The starting design was a 123-residue nanobody that sat with its CDR3 loop along a strand of its target, the ferrous iron transporter FeoA-like domain-containing protein from Methanosarcinaceae. All the structures and binding effects described here were predicted, and none was measured.

Target sequence: MIAENSHLSLNPSLKTTTLSSMEPKKAGKISHLETKNTGILQKLIAMGILPGMPVTLLRRSPSYLFEVDQTRYAVDREIANHIYVSY

Starting nanobody: QLQLVESGGGLVQAGGSLRLSCTASGFSKVMGWFRQGPGKEREFVASIIWEIGTTYYADSVKGRFTISRDNAKNTLYLQMNSLKSEDTAVYYCAASKSFRLGLEPLPENYDYWGKGTRVTVSS

Residues are numbered sequentially along each chain, not by an antibody scheme. The backbones of binder F99 and L101 were hydrogen-bonded to those of target T35 and L33, respectively. F99 lay against the target from T35 to T38 and reached L41 on the adjoining helix, while L101 nestled among target L33, L41, I45 and P51. Between them, binder R100 formed a salt bridge with target E34, and farther along binder L103 rested on target H32. Outside CDR3, binder K29 was hydrogen-bonded to the backbone of target K36, and binder E51 to target T38. Each step mutated the template, meaning the best design up to that point, and was judged against it.

The first step, L101F, gave a poorer predicted binder. The leucine had filled a hydrophobic patch between the target's strand and helix, and with phenylalanine the nanobody could no longer be placed reliably. A rigid ring was probably too bulky to fit there while the backbone stayed paired with target L33.

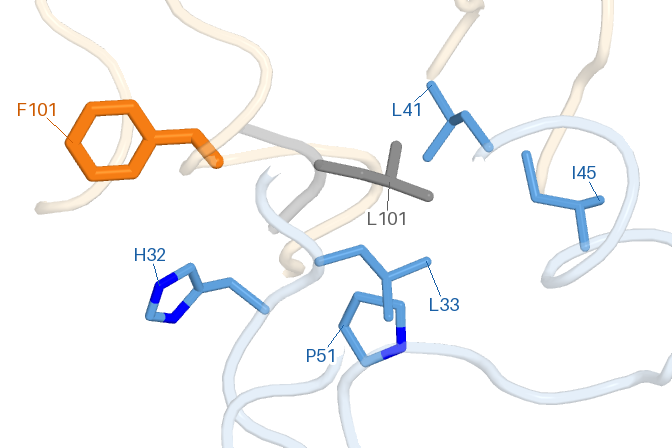
Binder mutation L101F, with the old side chain in gray, the new one in orange, and target H32, L33, L41, I45 and P51 in blue. Each close-up shows one of several predicted models, with close polar atoms joined by dashes; the text goes by what most predictions agree on, which may be fewer bonds.

L101H and L103V came together next, and the modelled interface deteriorated. Histidine put a polar ring where leucine had met the hydrophobic patch, and valine shortened the side chain resting on target H32. No dependable arrangement of the complex emerged, and either mutation could have been responsible.

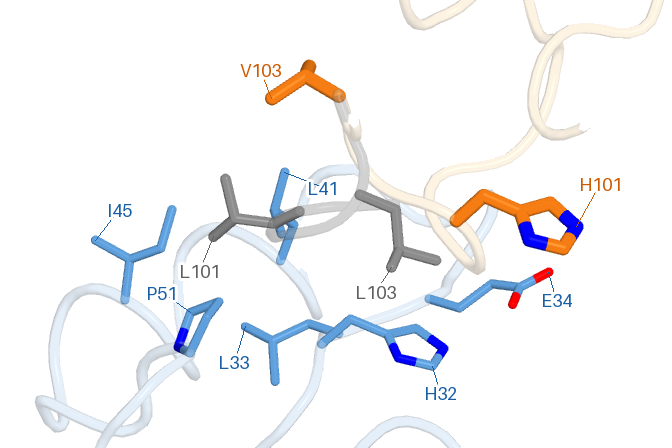
L101H and L103V, with the variant laid onto the template's pose, near target H32, L33, L41, I45 and P51.

With I52T, in CDR2, the nanobody was predicted to bind more weakly. The isoleucine had only grazed L41 and Q42 on the target helix, yet the threonine variant's position on the target was uncertain. Even light hydrophobic cover at this edge may have been useful. The starting design remained the template.

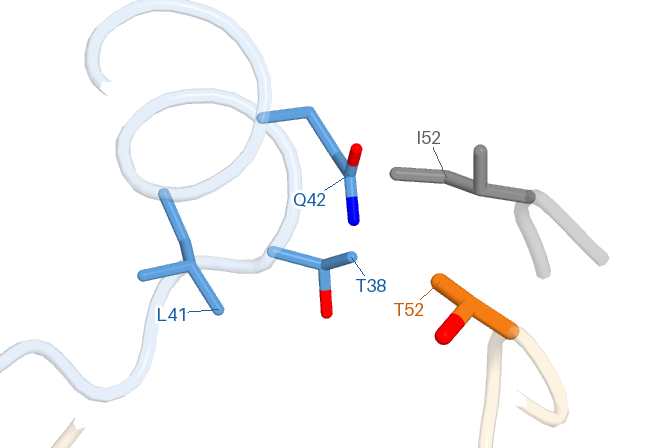
I52T beside target T38, L41 and Q42.

E108S, late in CDR3, improved the modelled interface and was carried forward. Neither glutamate nor serine kept a steady contact with the target, but the nanobody shifted, bringing its I49 against target L41. The benefit seems to have been indirect, perhaps a change in how the loop settled without that charge.

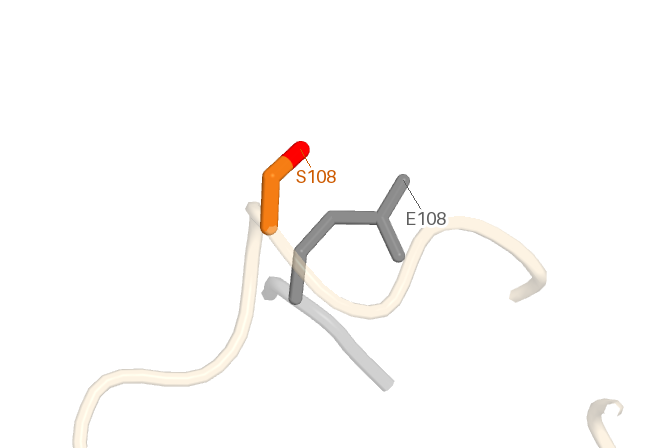
E108S, with no target residue close enough to be drawn.

On this template, L103T made a far poorer predicted binder. Leucine had leaned on target H32, whereas the threonine variant had no trustworthy placement. A shorter, more polar side chain presumably could not cover the histidine in the same way.

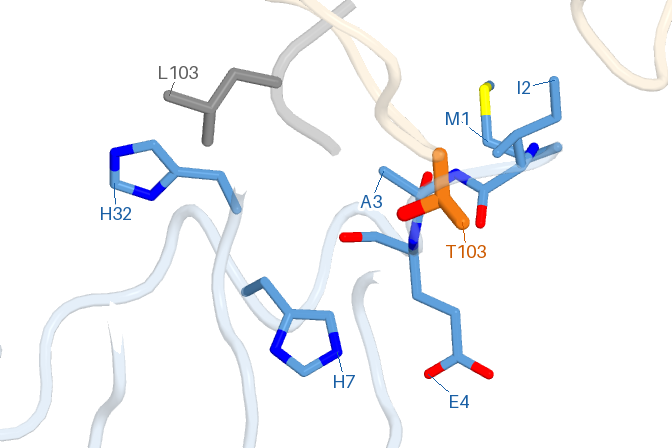
L103T, with the variant laid onto the template's pose, near target H32 and N-terminal residues including I2 and H7.

The next step combined Y56A with E104D, and the modelled interface deteriorated sharply. Binder Y56, just beyond CDR2, had merely brushed target I2, and E104 in CDR3 had no lasting partner. The variant could not be positioned with any certainty. Such sparse contacts did not explain the loss, and the two mutations were not tested separately.

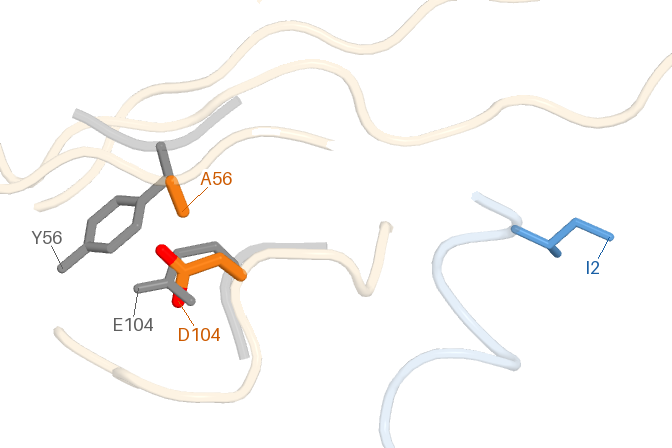
Y56A and E104D with target I2.

L101F was then tried in the presence of S108, and this variant was predicted to bind much more weakly. The leucine's fit among target L33, L41, I45 and P51 again gave way to an ill-defined complex. Seeing this on two templates strengthened the inference that the patch had little room for a ring.

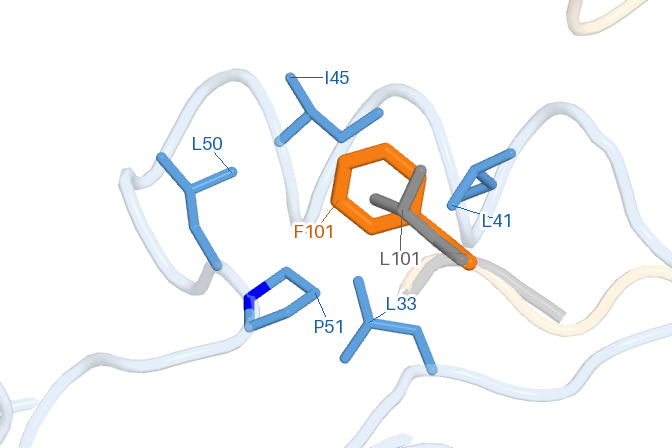
L101F among target L33, L41, I45, L50 and P51.

F99S yielded a much poorer predicted binder. Phenylalanine had spread across target T35 through T38 and onto L41, and with serine no convincing binding mode was found. Serine could in principle make the same backbone hydrogen bond to target T35, so the likelier problem was the loss of nonpolar surface beside it.

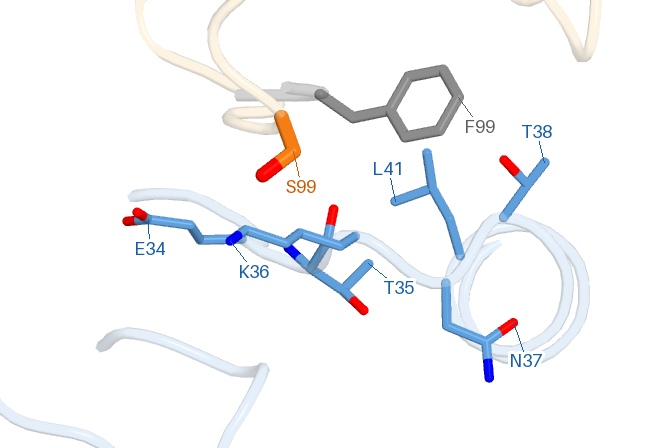
F99S beside target E34 through T38 and L41.

F99I, at the same position, yielded a better predicted binder and became the template. Isoleucine kept the backbone bond to target T35 and the packing against T38 and L41, while giving up the ring's packing against T35, K36 and N37. As the nanobody shifted, its K29 settled against target K36 and its I49 left target L41. The site apparently needed a hydrophobic group but not an aromatic one, and a beta-branched residue also suits an extended backbone.

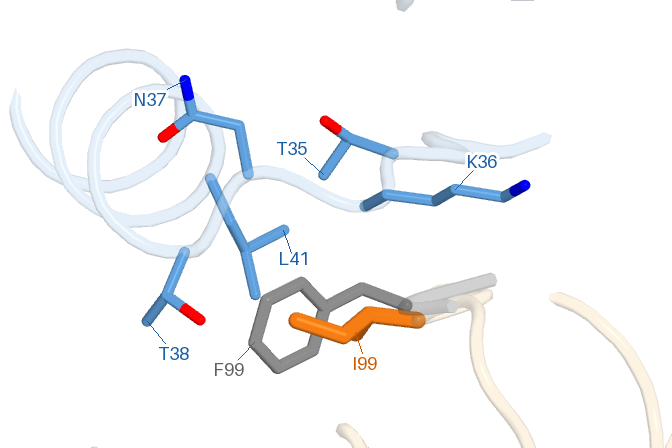
F99I beside target T35 through T38 and L41.

With E104Y, the modelled interface deteriorated greatly. Glutamate had held no steady contact, and tyrosine gained one with A3 near the target's N terminus. That contact did not account for the result, but it showed that touching more of the target was not necessarily a gain.

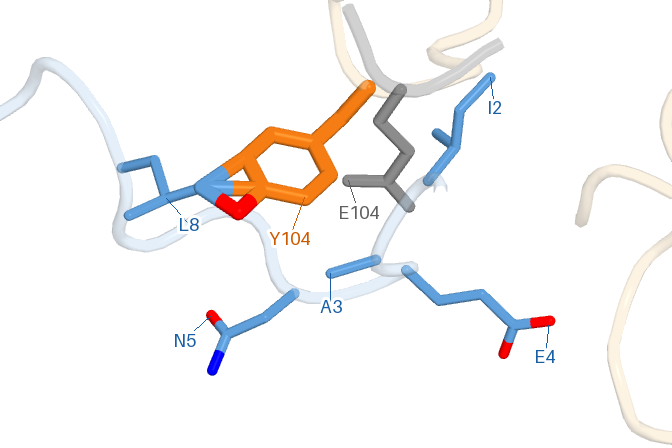
E104Y near target I2, A3, E4, N5 and L8.

The L106F variant was predicted to bind more tightly and took over as the template. Leucine at this CDR3 position had not engaged the target consistently, whereas phenylalanine reached target P12 in a shifted pose. Aromatic rings often stack well against proline, which may have contributed here.

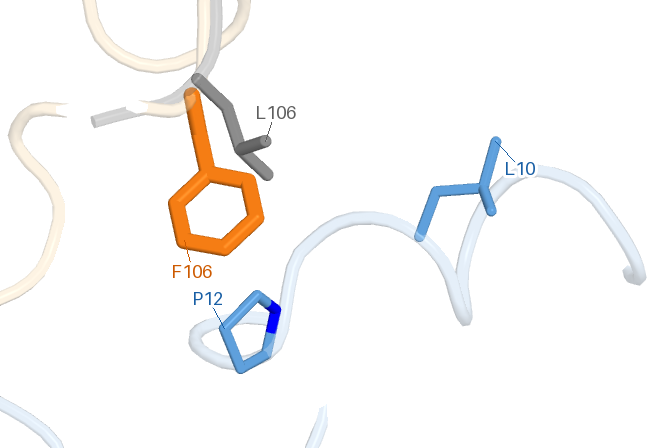
L106F, with the old binder laid onto the new pose, near target L10 and P12.

I99L produced a far poorer predicted binder. Leucine still lay against target T35, T38 and L41, but the backbone hydrogen bond to T35 was gone. The nanobody moved, and its K29 lost both its hydrogen bond and its packing with target K36. Since leucine and isoleucine are isomers, shape was the likely cause. Beta-branching could not be the whole explanation, however, because phenylalanine had also supported the backbone bond.

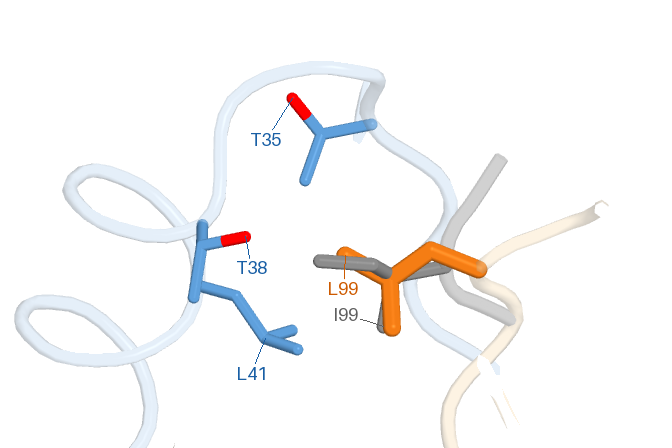
I99L beside target T35, T38 and L41.

K97D and S98T were introduced together, the modelled interface improved, and both were kept. Binder position 97 only skimmed target K36 before and after, while position 98 went from glancing contacts with target E34, T35 and K36 to firm packing against E34 and K36. Threonine's extra methyl group may have filled that space, and aspartate may have been more welcome than lysine near the positive K36. This step did not separate the two effects.

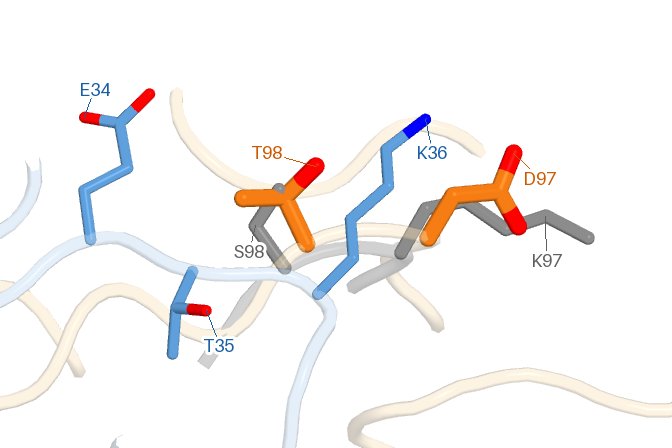
K97D and S98T alongside target E34, T35 and K36.

F106D left predicted binding about the same, so the template kept phenylalanine. By now the ring no longer rested on target P12 and only grazed S9, and aspartate found no regular partner. Tolerance of so different a residue suggested that the ring was contributing little directly.

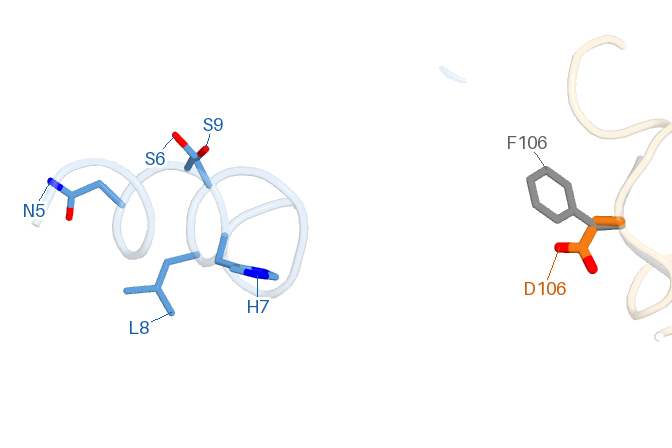
F106D near target N5 through S9.

After G102W, the nanobody was predicted to bind more weakly. Glycine had made faint contact with target S31, H32 and P51, and tryptophan pressed against S31 and H32. The pose shifted, however, taking binder L101 off target L41 and I45 and costing binder K29 its packing with target K36. The added bulk seems to have levered the loop away from more valuable contacts.

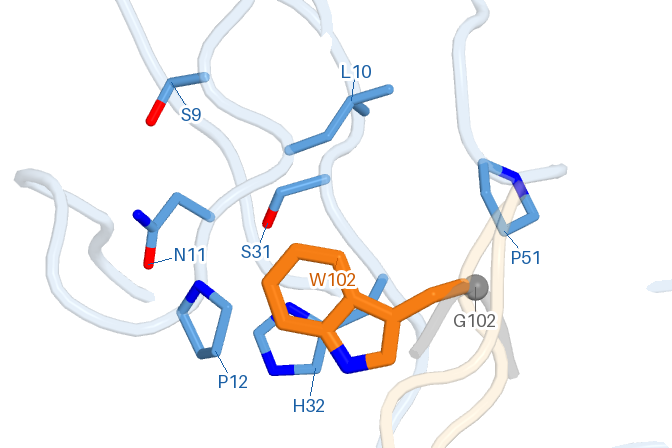
G102W with target S31, H32, P51 and the stretch from S9 to P12.

F106S gave a poorer predicted binder. The ring's light touch on target S9 disappeared, the nanobody moved, and binder K29 and T98 both lost their packing against target K36. Because aspartate had been tolerated here, removal of the ring alone was an unlikely explanation, and serine may instead have altered the loop's conformation.

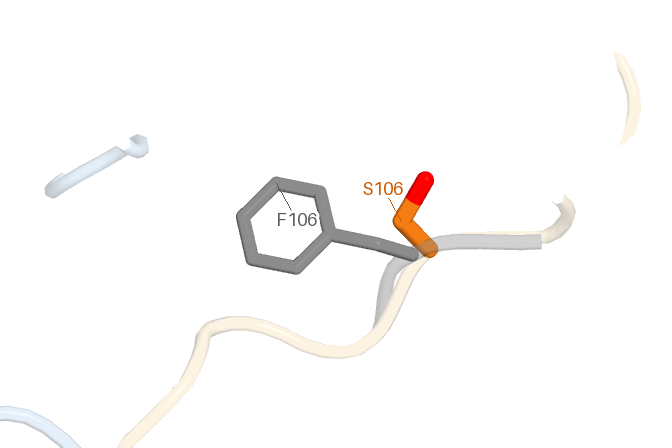
F106S, with the old binder laid onto the new pose and no target residue close enough to be drawn.

When T98S was paired with R100K, the modelled interface deteriorated. Serine stayed against target K36 but no longer packed against E34, and lysine lay against E34 without the salt bridge that arginine had made. Both mutations thus reduced contact with the same target glutamate, a plausible cause that could not be assigned to either alone.

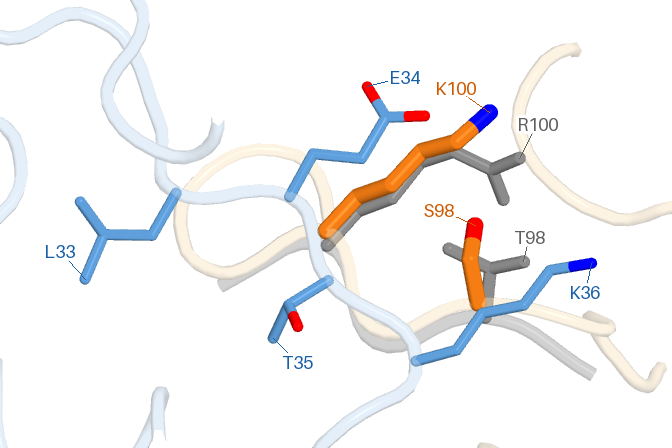
T98S and R100K along target L33, E34, T35 and K36.

D97E left the modelled interface essentially unchanged and was not adopted. Glutamate, like aspartate, made only marginal contact with target K36. With the negative charge preserved, side-chain length appeared to matter little at this peripheral position.

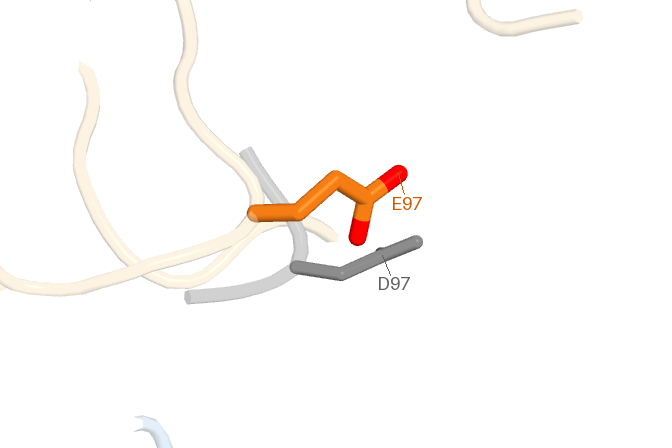
D97E, with no target residue near enough to be drawn.

The best design overall carried K97D, S98T, F99I, L106F and E108S. It was a far better predicted binder than the start, and its interface was modelled with confidence.

Final nanobody: QLQLVESGGGLVQAGGSLRLSCTASGFSKVMGWFRQGPGKEREFVASIIWEIGTTYYADSVKGRFTISRDNAKNTLYLQMNSLKSEDTAVYYCAASDTIRLGLEPFPSNYDYWGKGTRVTVSS

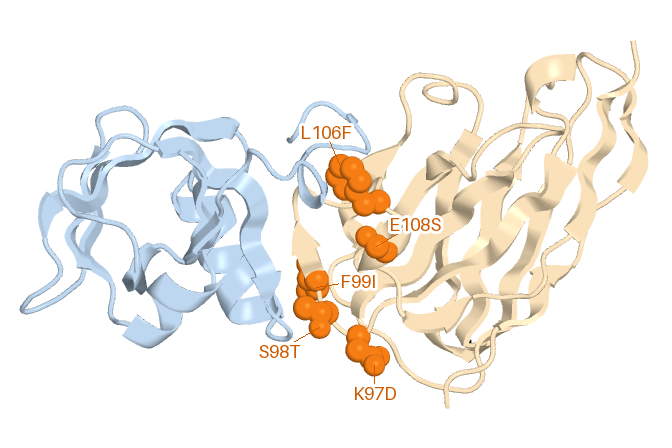
The whole final complex, with the target in pale blue, the binder in pale orange and the side chains that differ from the start as orange spheres.

For this target, the predictions favored a CDR3 that paired its backbone with target T35 and L33 through binder positions 99 and 101, with closely fitted hydrophobic side chains at both. At 99, isoleucine against target L41 did best, phenylalanine was workable, and serine and leucine fared very badly. At 101, leucine suited the patch formed by target L33, L41, I45 and P51, and every variant with a ring there did worse. Beside this core, the preferred binder kept a small G102 and a hydrophobic L103 on target H32. It also had T98 against target E34 and K36, R100 salt-bridged to E34, and either acidic residue at 97, although the evidence for these three came largely from paired mutations.

Around the edge, the favored design held binder K29 on target K36, binder E51 on target T38 and binder I52 on target Q42. Serine was preferred to glutamate at binder position 108, and position 106 accepted phenylalanine or aspartate more readily than serine. The predictions argued against replacing I52 or L103 with the smaller, polar threonine, and against large aromatics at 102 or 104, where new contacts came with weaker predicted binding.